# Mutating a nanobody against Enterococcus pyridoxal kinase

The starting design was a 115-residue nanobody modelled against pyridoxal kinase from Enterococcus. All structures and outcomes here were computed, and none was measured in an experiment.

Target sequence: MERKKEGGRMKKKVLTIGGSDPFAGGGIQTDLKTFENHQQFGLSILTSIVTSNEGQFEIHSLTHELLDQQLLSLDEVILAAIKIGLLTELDHIKQVKGFLEAHPTIPVIFDPVLVMKESNTLRNHALIEGFMTDLAPLATVMTPNLDEAEQLAKQSITNKETLTKAAKKLSQLSGGAVVIKGGSRLAGPDAIDCLAIGEKVTYFQRAKQTNQFENGAGCAFSASLAAQLADEVPLEQAVRQAKEYVYQGLQTGIEVAPNFGSFWHRSSI

Starting nanobody: QLQLVESGGGLVQAGGSMRLSCAASRNIIRYEVGWHRQAPGKQRELVAKILGITTDYADSVKGRFTISRDNTKNTVYLQMNSLKVEDTAVYYCAAARVGLTEAYWGQGTQVTVSS

Predicted complex (target, then binder):
């Protein structure tokens, strides 16, 4: 069937691989909403389910077999971009690697989420090594936050200079682009994000935000990049537009439950 | 960063054949790789590009030139057959990561087609 361009064009299909969050404070739920708000047809593959038990979030990984069955279901689907989110199992990293290798011409946005118990330092190191060995080399862009970037780059980040050094190092190691989301941790009135593409560096600054609707903002940022790269938007422009998308959603957030405020971008109809 | 080194250029008679090579300093599976050329006094133009198994060619070289890749050697080739004097140019290899617009360029290799 012939695809039509502009005016009658079909939405492109964008895949997210990650965890399910019943509060939609991140996870594939935020990703799918972000894809829809960017006029893309969102698809999802589930790696884990998050639950709340007496105020504590627990992560329940899907079996190796169930992840394979979902991946196989998409064998003949034409994808325009892939976002990788929460992965907590080493064998899931290998399975996703194989899937990405089967789609070598598609932009890959890797959000290297590190949400691990502090009591398992060896497992954390194994996940970090798997991320950098198996997934980073396949990514178009990685979107670590500042803490994730420190662990992946094995460097402290305390100022703009060390932020830049870490972004360049991660870009060199992956062979792709890196956006380190600085958030509010660095000193000064502005949040500073750093995009590195090899030695080329661009900074993005916006006043720090302090509000109750921050849940999902990081996932929305990387999902926005995936949706835009599916339309071949240049990465630097995609970053600017993703930051604006996140900023707007922080202004219109929603209290999902007592003390849980989430990012929410109100689409115009 | 990604380094590209072209080789295989030189002098060839019209109607002849020549193969150019572009050796990359790292794995190029996730890269779109292209050959460009610049004739004296002209703008640089795309000759051929490859992404995965998909190839695209300038109209002026279709049927005569073939781009191919060997990922195990991190190398991209341009096979040039039925060469014409107007194919005389410096040929450049360029590569961009899938999804990115920034390209890495080689130093170029001279191809001269004599009558």
């Amino acid at each position: 069937m012939e695809r039509k361009k502009e005016g009658g064009r079909m939405k492109k299909k964008v895949l997210t691989i990650g965890g399910s969050d019943p509060f939609a404070g991140g996870g594939i739920q935020t990703d799918l909403k972000t894809f829809e708000n960017h006029q893309q047809f969102g698809l999802s593959i589930l790696t884990s389910i998050v639950t709340s038990n007496e105020g504590q979030f627990e992560i329940h990984s899907l079996t190796h077999e169930l992840l394979d069955q979902q991946l196989l279901s998409l064998d003949e689907v034409i994808l325009a971009a892939i976002k990788i989110g929460l992965l907590t199992e080493l064998d899931h990293i290998k399975q996703v690697k194989g899937f990405l290798e089967a789609h070598p011409t598609i932009p890959v946005i890797f959000d290297p989420v590190l949400v691990m118990k502090e009591s398992n330092t060896l497992r954390n190191h194994a996940l970090i090594e798997g991320f950098m060995t198996d997934l980073a080399p396949l990514a178009t862009v990685m979107t670590p936050n500042l803490d994730e970037a420190e662990q992946l780059a094995k460097q402290s980040i305390t100022n703009k200079e060390t932020l830049t050094k870490a972004a360049k190092k991660l870009s060199q190691l992956s062979g792709g682009a890196v956006v380190i989301k600085g958030g509010s941790r660095l000193a000064g009135p502005d949040a500073i994000d750093c995009l590195a593409i090899g030695e080329k560096v661009t900074y993005f600054q916006r006043a720090k935000q302090t509000n109750q609707f921050e849940n999902g903002a990081g996932c929305a940022f990387s999902a926005s990049l995936a949706a835009q790269l599916a339309d071949e938007v240049p990465l630097e422009q995609a970053v600017r537009q993703a930051k604006e998308y996140v900023y707007q959603g922080l202004q219109t957030g929603i209290e999902v439950a007592p003390n849980f405020g989430s990012f929410w971008h109100r689409s115009s109809i | 960063q990604l380094q590209l080194v072209e080789s295989g250029g030189g002098l060839v008679q019209a109607g002849g054949s020549m193969r150019l090579s572009c050796a990359a300093s790292r794995n190029i599976i996730r890269y779109e790789v292209g050959w460009h050329r610049q004739a004296p006094g002209k703008q640089r133009e795309l000759v051929a590009k490859i992404l995965g198994i998909t190839t695209d060619y300038a109209d002026s070289v279709k049927g005569r030139f073939t781009i191919s890749r060997d990922n195990t050697k991190n190398t991209v080739y341009l096979q040039m057959n039925s060469l014409k004097v107007e194919d005389t140019a410096v040929y450049y290899c360029a590569a961009a990561r899938v999804g990115l617009t920034e390209a890495y360029w080689g130093q170029g290799t001279q191809v001269t087609v004599s009558s």

Numbering runs sequentially along each chain, without an antibody scheme. The nanobody sat mainly on target loops and neighbouring helix ends. Its CDR1 residues Arg26, Arg30 and Tyr31, together with Arg97 in CDR3, formed hydrogen bonds to the target's backbone. Further along CDR3, Val98 and Leu100 supplied nonpolar contacts, and Glu102 made a salt bridge with target Lys200.

Each variant was compared with the parent sequence, meaning the best design up to that point.

## R26Q + L100T

Binder Arg26 hydrogen-bonded to the backbone of target Gln172, while binder Leu100 lay against target Thr140, Ala177 and Leu235. The pair of mutations was predicted to weaken binding greatly. No reliable pose emerged, perhaps because the shorter, more polar threonine covered that largely nonpolar patch poorly.

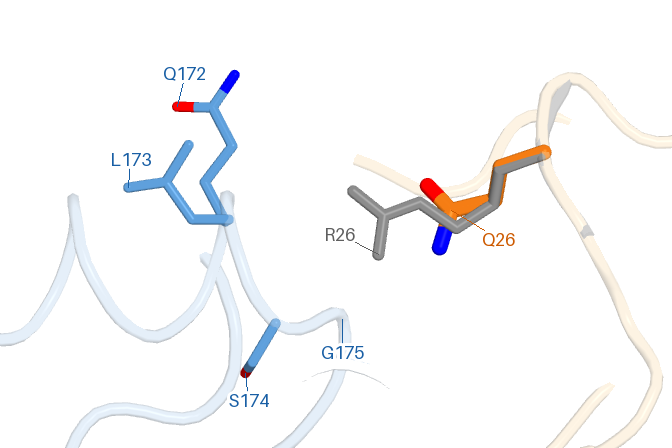
R26Q is overlaid on the parent's pose, with the old side chain gray, the new one orange and target Gln172 to Gly175 blue. These views use one predicted model apiece and draw its polar contacts as dashes; a bond that most other predictions lack is treated as absent in the text.

## R26H + V98I

Arg26 was replaced again, this time with Val98, which touched target Thr105, Ile106 and Pro107. The variant scored below the parent sequence. His26 found no stable partner, probably for lack of reach. Ile98 kept the backbone hydrogen bond to target Thr140 but lost the Ile106 contact, so either mutation could have been responsible.

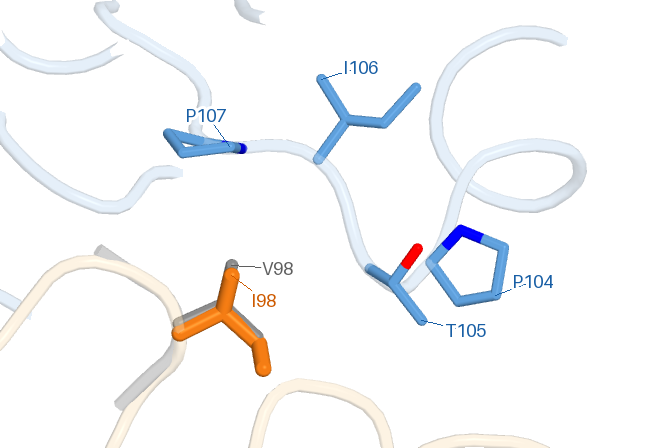
V98I is shown beside target Pro104 to Pro107.

## R30N + T101E

Binder Arg30 bonded to the backbone of target Leu100, His103, Ile106 and Leu138, whereas Thr101 in CDR3 had no consistent contact. These mutations were predicted to be beneficial, and both were carried forward.

Asn30 bonded to the backbone of target Pro137 and Leu138, and binder Glu101 rested on target Pro234. Binder Ile29 gained contacts with target Glu101 and Pro104, although binder Glu102 lost its salt bridge and its packing against target Ile197. A compact amide may suit this stretch of backbone, but neither mutation was tried alone.

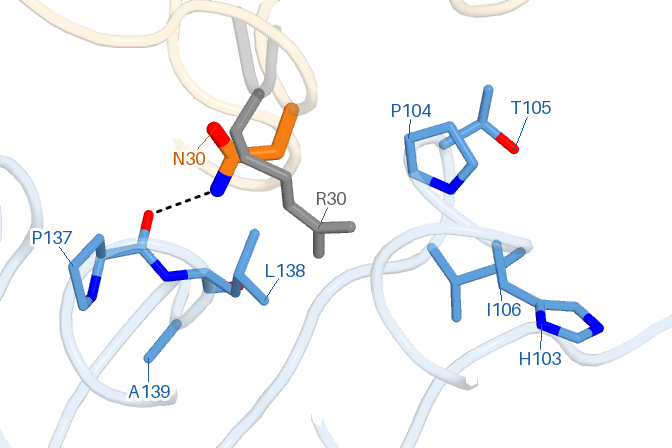
R30N appears with target His103 to Ile106 and Pro137 to Ala139.

## L51E + R97V

Leu51 in CDR2 touched target Thr105, and binder Arg97 bonded to the backbone of target Pro137, Ala139, Ser174 and Gly175. The combination was predicted to be severely damaging and could not be placed with confidence. Valine's side chain cannot donate hydrogen bonds, a plausible source of the loss.

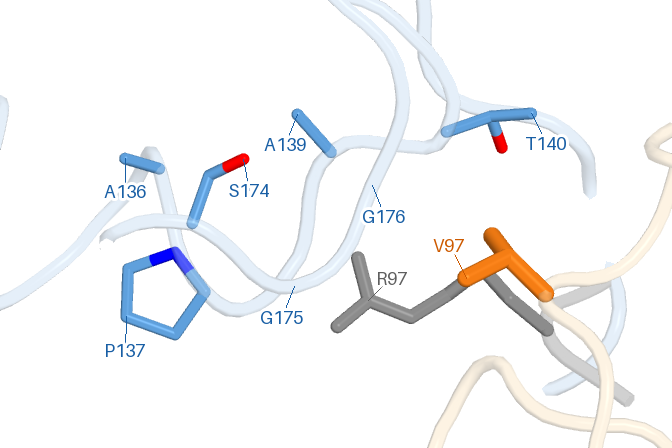
R97V is shown among target Ala136, Pro137, Ala139 and Ser174.

## R97D + L100G

This variant changed the same arginine along with binder Leu100, which covered target Thr140, Gly176, Ala177 and Leu235. It scored far below the parent sequence, and its placement was uncertain. Aspartate would probably repel the backbone carbonyl oxygens that had accepted arginine's hydrogen bonds, while glycine would leave the leucine's patch bare.

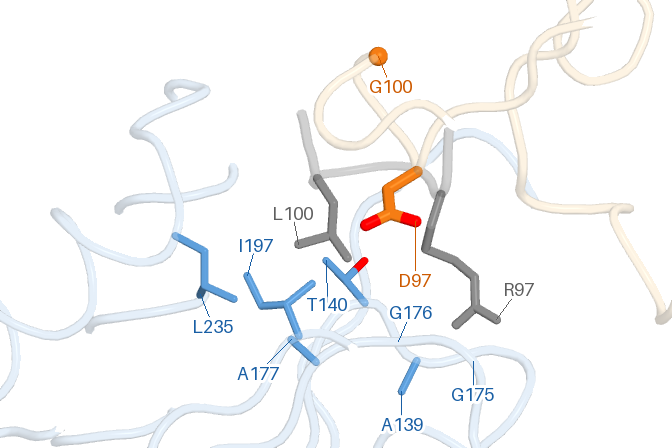
R97D + L100G is overlaid on the parent's pose near target Ala139, Thr140, Ala177 and Leu235.

## Y31L + G99Y

Binder Tyr31 bonded to the backbone of target Gly175, and Gly99 in CDR3 only grazed target Pro107, Thr140 and Leu229. Replacing them was expected to hurt badly. There was no dependable complex to inspect, but leucine lacks tyrosine's hydroxyl, and a ring at position 99 may have crowded the loop.

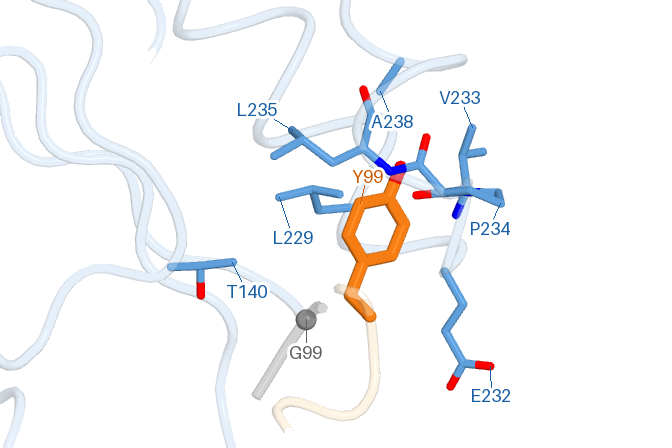
G99Y is superimposed on the parent's pose beside target Thr140, Leu229 and Glu232 to Leu235.

## R26Y + L100N

In the parent sequence, Arg26 reached the backbone of target Gln172 and Ser174, and Leu100 still occupied the patch around target Ala177. The mutations were predicted to be strongly deleterious, leaving no convincing pose. Asparagine is close to leucine in size, but burying its amide there would probably be costly. Tyrosine also lacks arginine's charge and flexibility.

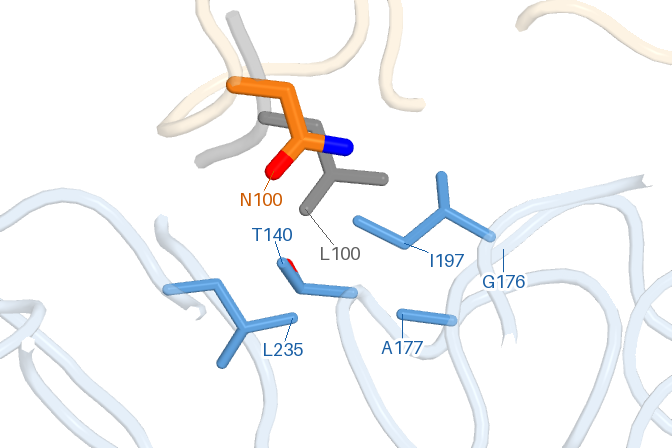
L100N is overlaid on the parent's pose among target Thr140, Ala177, Ile197 and Leu235.

## R26N + G99S

Here the backbone-binding Arg26 was mutated together with the lightly touching Gly99. Predicted binding weakened sharply, and the nanobody had no well-defined position. Asparagine may have been too short to reach target Gln172, and serine may have restricted a loop shape that glycine allowed.

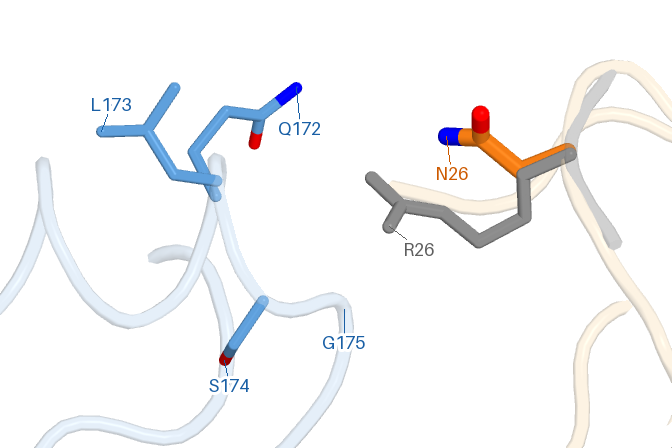
R26N is placed on the parent's pose beside target Gln172 to Gly175.

## I53T + R97K

Ile53 in CDR2 had no lasting target contact, while binder Arg97 bridged the backbone around target Pro137 and Ser174. The variant scored above the parent sequence and replaced it.

Lys97 bonded to the backbone of target Pro137, Ala139 and Ser174 and lay against Ala139, Gly175 and Gly176. The hydrogen bond from this position to Gly175 disappeared, as did binder Ile29's contact with target Pro104. Lysine's compact ammonium group may fit well among converging carbonyls. Thr53 made no stable contact, though it could have contributed indirectly.

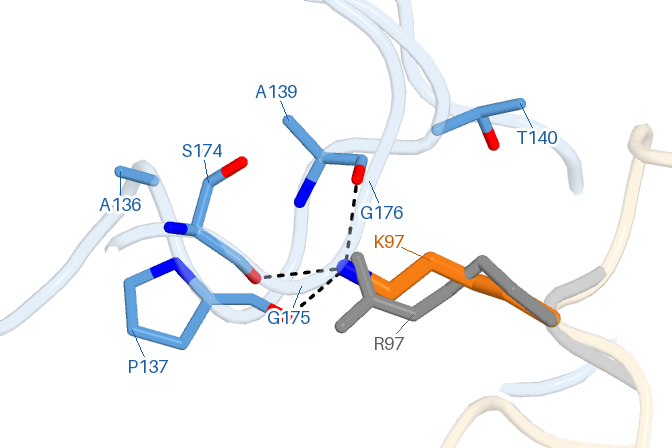
R97K is shown with target Pro137, Ala139 and Ser174 to Gly176.

## I29L + G52H + G99M + E102H

Binder Ile29 rested on target Glu101. The other binder residues made only glancing contacts: Gly52 with target Pro104 and Thr105, Gly99 with Pro107, Thr140 and Leu229, and Glu102 with Ile197. Together the mutations were predicted to be highly damaging.

Every new side chain gained packing, with Met99 reaching target Pro107, Leu229 and Glu232. However, binder Val98 lost its hydrogen bond to target Thr140, binder Leu100 lost target Leu235, and binder Glu101 lost target Pro234. The added bulk may have shifted CDR3 away from more valuable interactions.

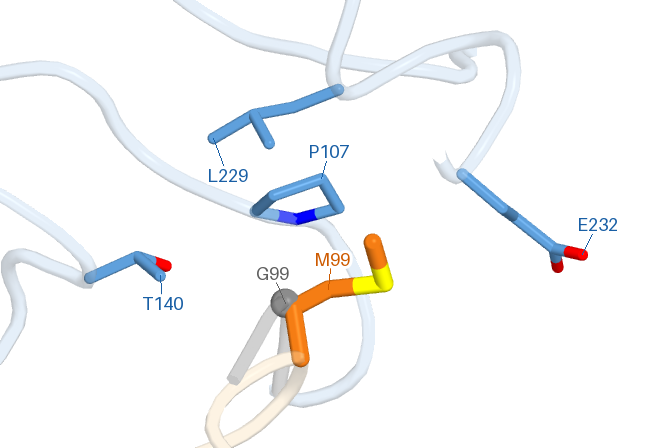
G99M appears beside target Pro107, Thr140, Leu229 and Glu232.

## L51D + A96R + E102P + A103E

Binder Leu51 contacted target Thr105, and binder Glu102 brushed target Ile197. Ala96 and Ala103 in CDR3 had no regular target partners. This set was predicted to strengthen binding and became part of the parent sequence.

Asp51 kept the Thr105 contact and Pro102 settled against Ile197, while binder Lys97 stopped packing against target Ala139. Arg96 and Glu103 did not consistently touch the target. Proline may have stiffened CDR3 while adding a nonpolar contact, but its share of the gain could not be separated.

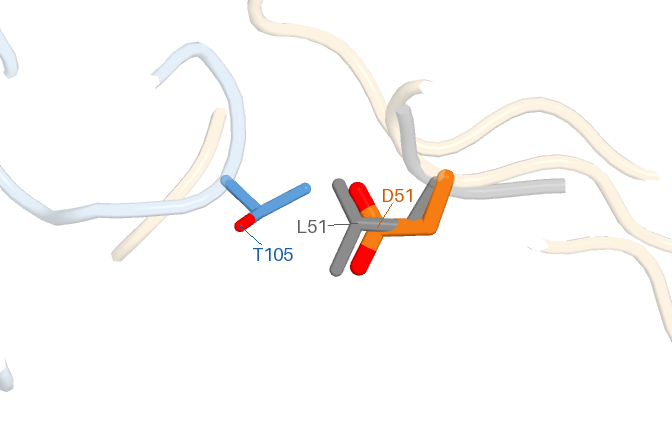
L51D is shown next to target Thr105.

## K97R + V98I

Binder Lys97 bonded to the backbone of target Pro137, Ala139 and Ser174, and binder Val98 lay along target Thr105 to Pro107. Although conservative, the mutations were expected to hurt greatly, and they yielded no trustworthy pose. Arginine and isoleucine had each been accommodated in earlier complexes, so the size of the drop was not readily explained. Two larger neighbours may have been too much for the altered loop.

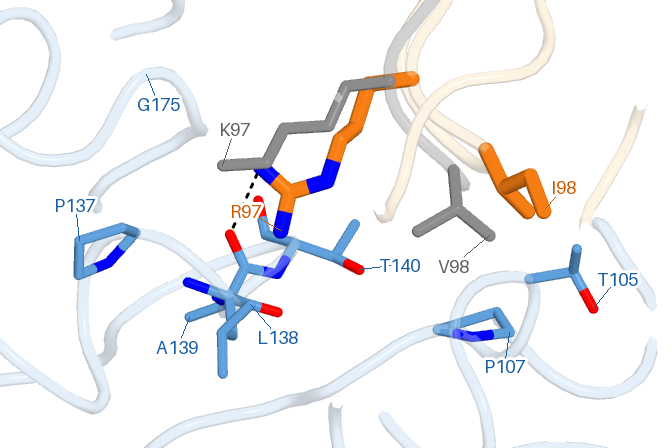
K97R + V98I is shown with target Thr105, Pro107, Pro137 to Thr140 and Gly175.

## K97M + V98W

The same hydrogen-bonding lysine and nonpolar valine became methionine and tryptophan. This variant scored far below the parent sequence, with its binding geometry unresolved. Methionine roughly matches lysine's length but lacks its charged donor group, and tryptophan was probably too large for valine's place.

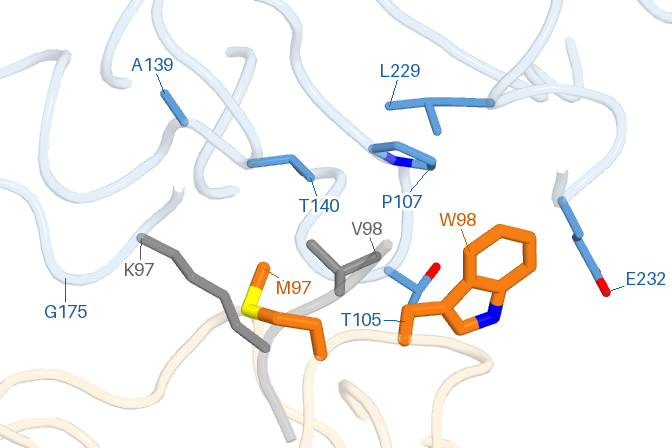
K97M + V98W is overlaid on the parent's pose near target Thr105, Pro107, Ala139 and Thr140.

## R26H + N30W + D51T + V98I

Binder Arg26 bonded to the backbone of target Gln172 to Ser174, and binder Asn30 to that of Pro137 and Leu138. Binder Asp51 and Val98 both touched target Thr105. The changes were predicted to be very deleterious, and no clear pose was found. R26H + V98I had already scored lower, and replacing Asn30's small amide with a bulky ring may have compounded the loss.

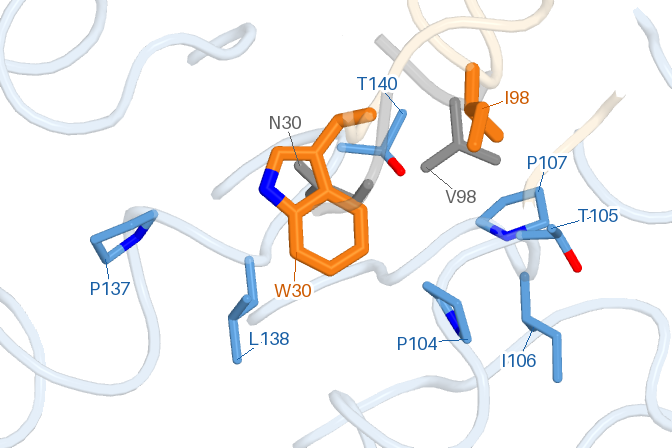
N30W + V98I appears with target Pro104 to Pro107, Pro137 and Leu138.

## R26Y + N30S + K97L + G99E

Binder Arg26, Asn30 and Lys97 all bonded to target backbone, while binder Gly99 skimmed target Thr140 and Leu229. Mutating them was predicted to weaken binding drastically, and the parent sequence was retained. No credible complex resulted, probably because several hydrogen-bond donors were altered at once and a charge was introduced near Leu229.

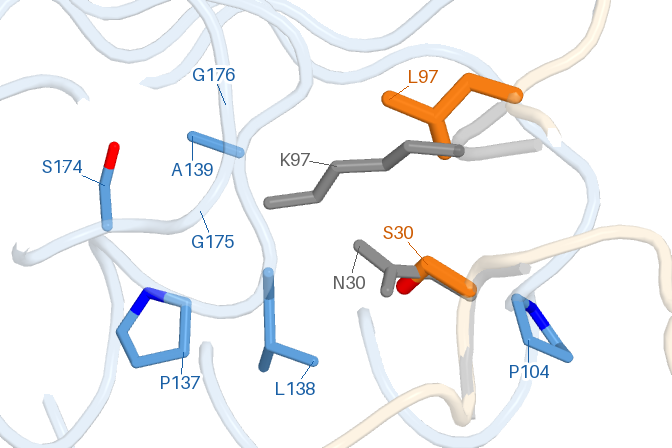
K97L + N30S is overlaid on the parent's pose beside target Pro137 to Ala139 and Ser174 to Gly176.

## The resulting design

The best design carried R30N + L51D + I53T + A96R + R97K + T101E + E102P + A103E. It scored far above the starting nanobody, and its interface was predicted with confidence.

Final nanobody: QLQLVESGGGLVQAGGSMRLSCAASRNIINYEVGWHRQAPGKQRELVAKIDGTTTDYADSVKGRFTISRDNTKNTVYLQMNSLKVEDTAVYYCAARKVGLEPEYWGQGTQVTVSS

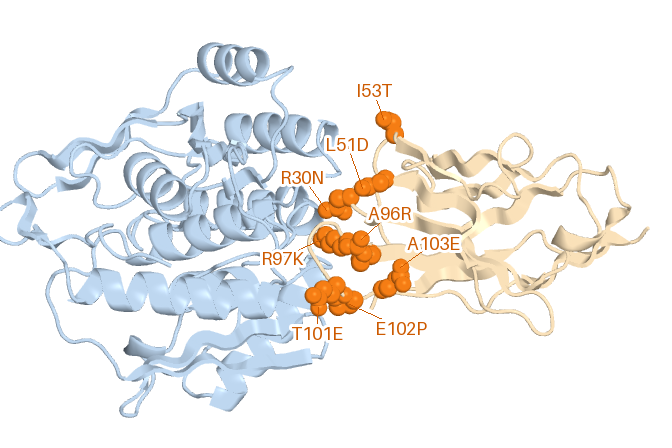
The final complex is shown with the target pale blue, the binder pale orange and the mutated side chains as orange spheres.

## What this target wants from a binder

The predictions favored hydrogen-bond donors directed at the target's exposed backbone. On the binder, that meant a long arginine at 26, a compact asparagine at 30, tyrosine at 31 and a positive side chain at 97, with lysine in the best design.

They also favored modest nonpolar side chains in CDR3: Val98 against target Thr105 to Pro107, Leu100 against target Ala177 and Leu235, and glycine between the two. Binder Ile29, Asp51, Glu101 and Pro102 provided supporting contacts.

Variants scored lower when they replaced binder Arg26, removed the positive charge at 97, enlarged 98 or 99, or made 100 small or polar. Because the mutations always came in groups, these preferences remain inferences. Overall, the predictions favored preserving the backbone hydrogen bonds and the close fit of CDR3 over adding bulk to touch more of the target.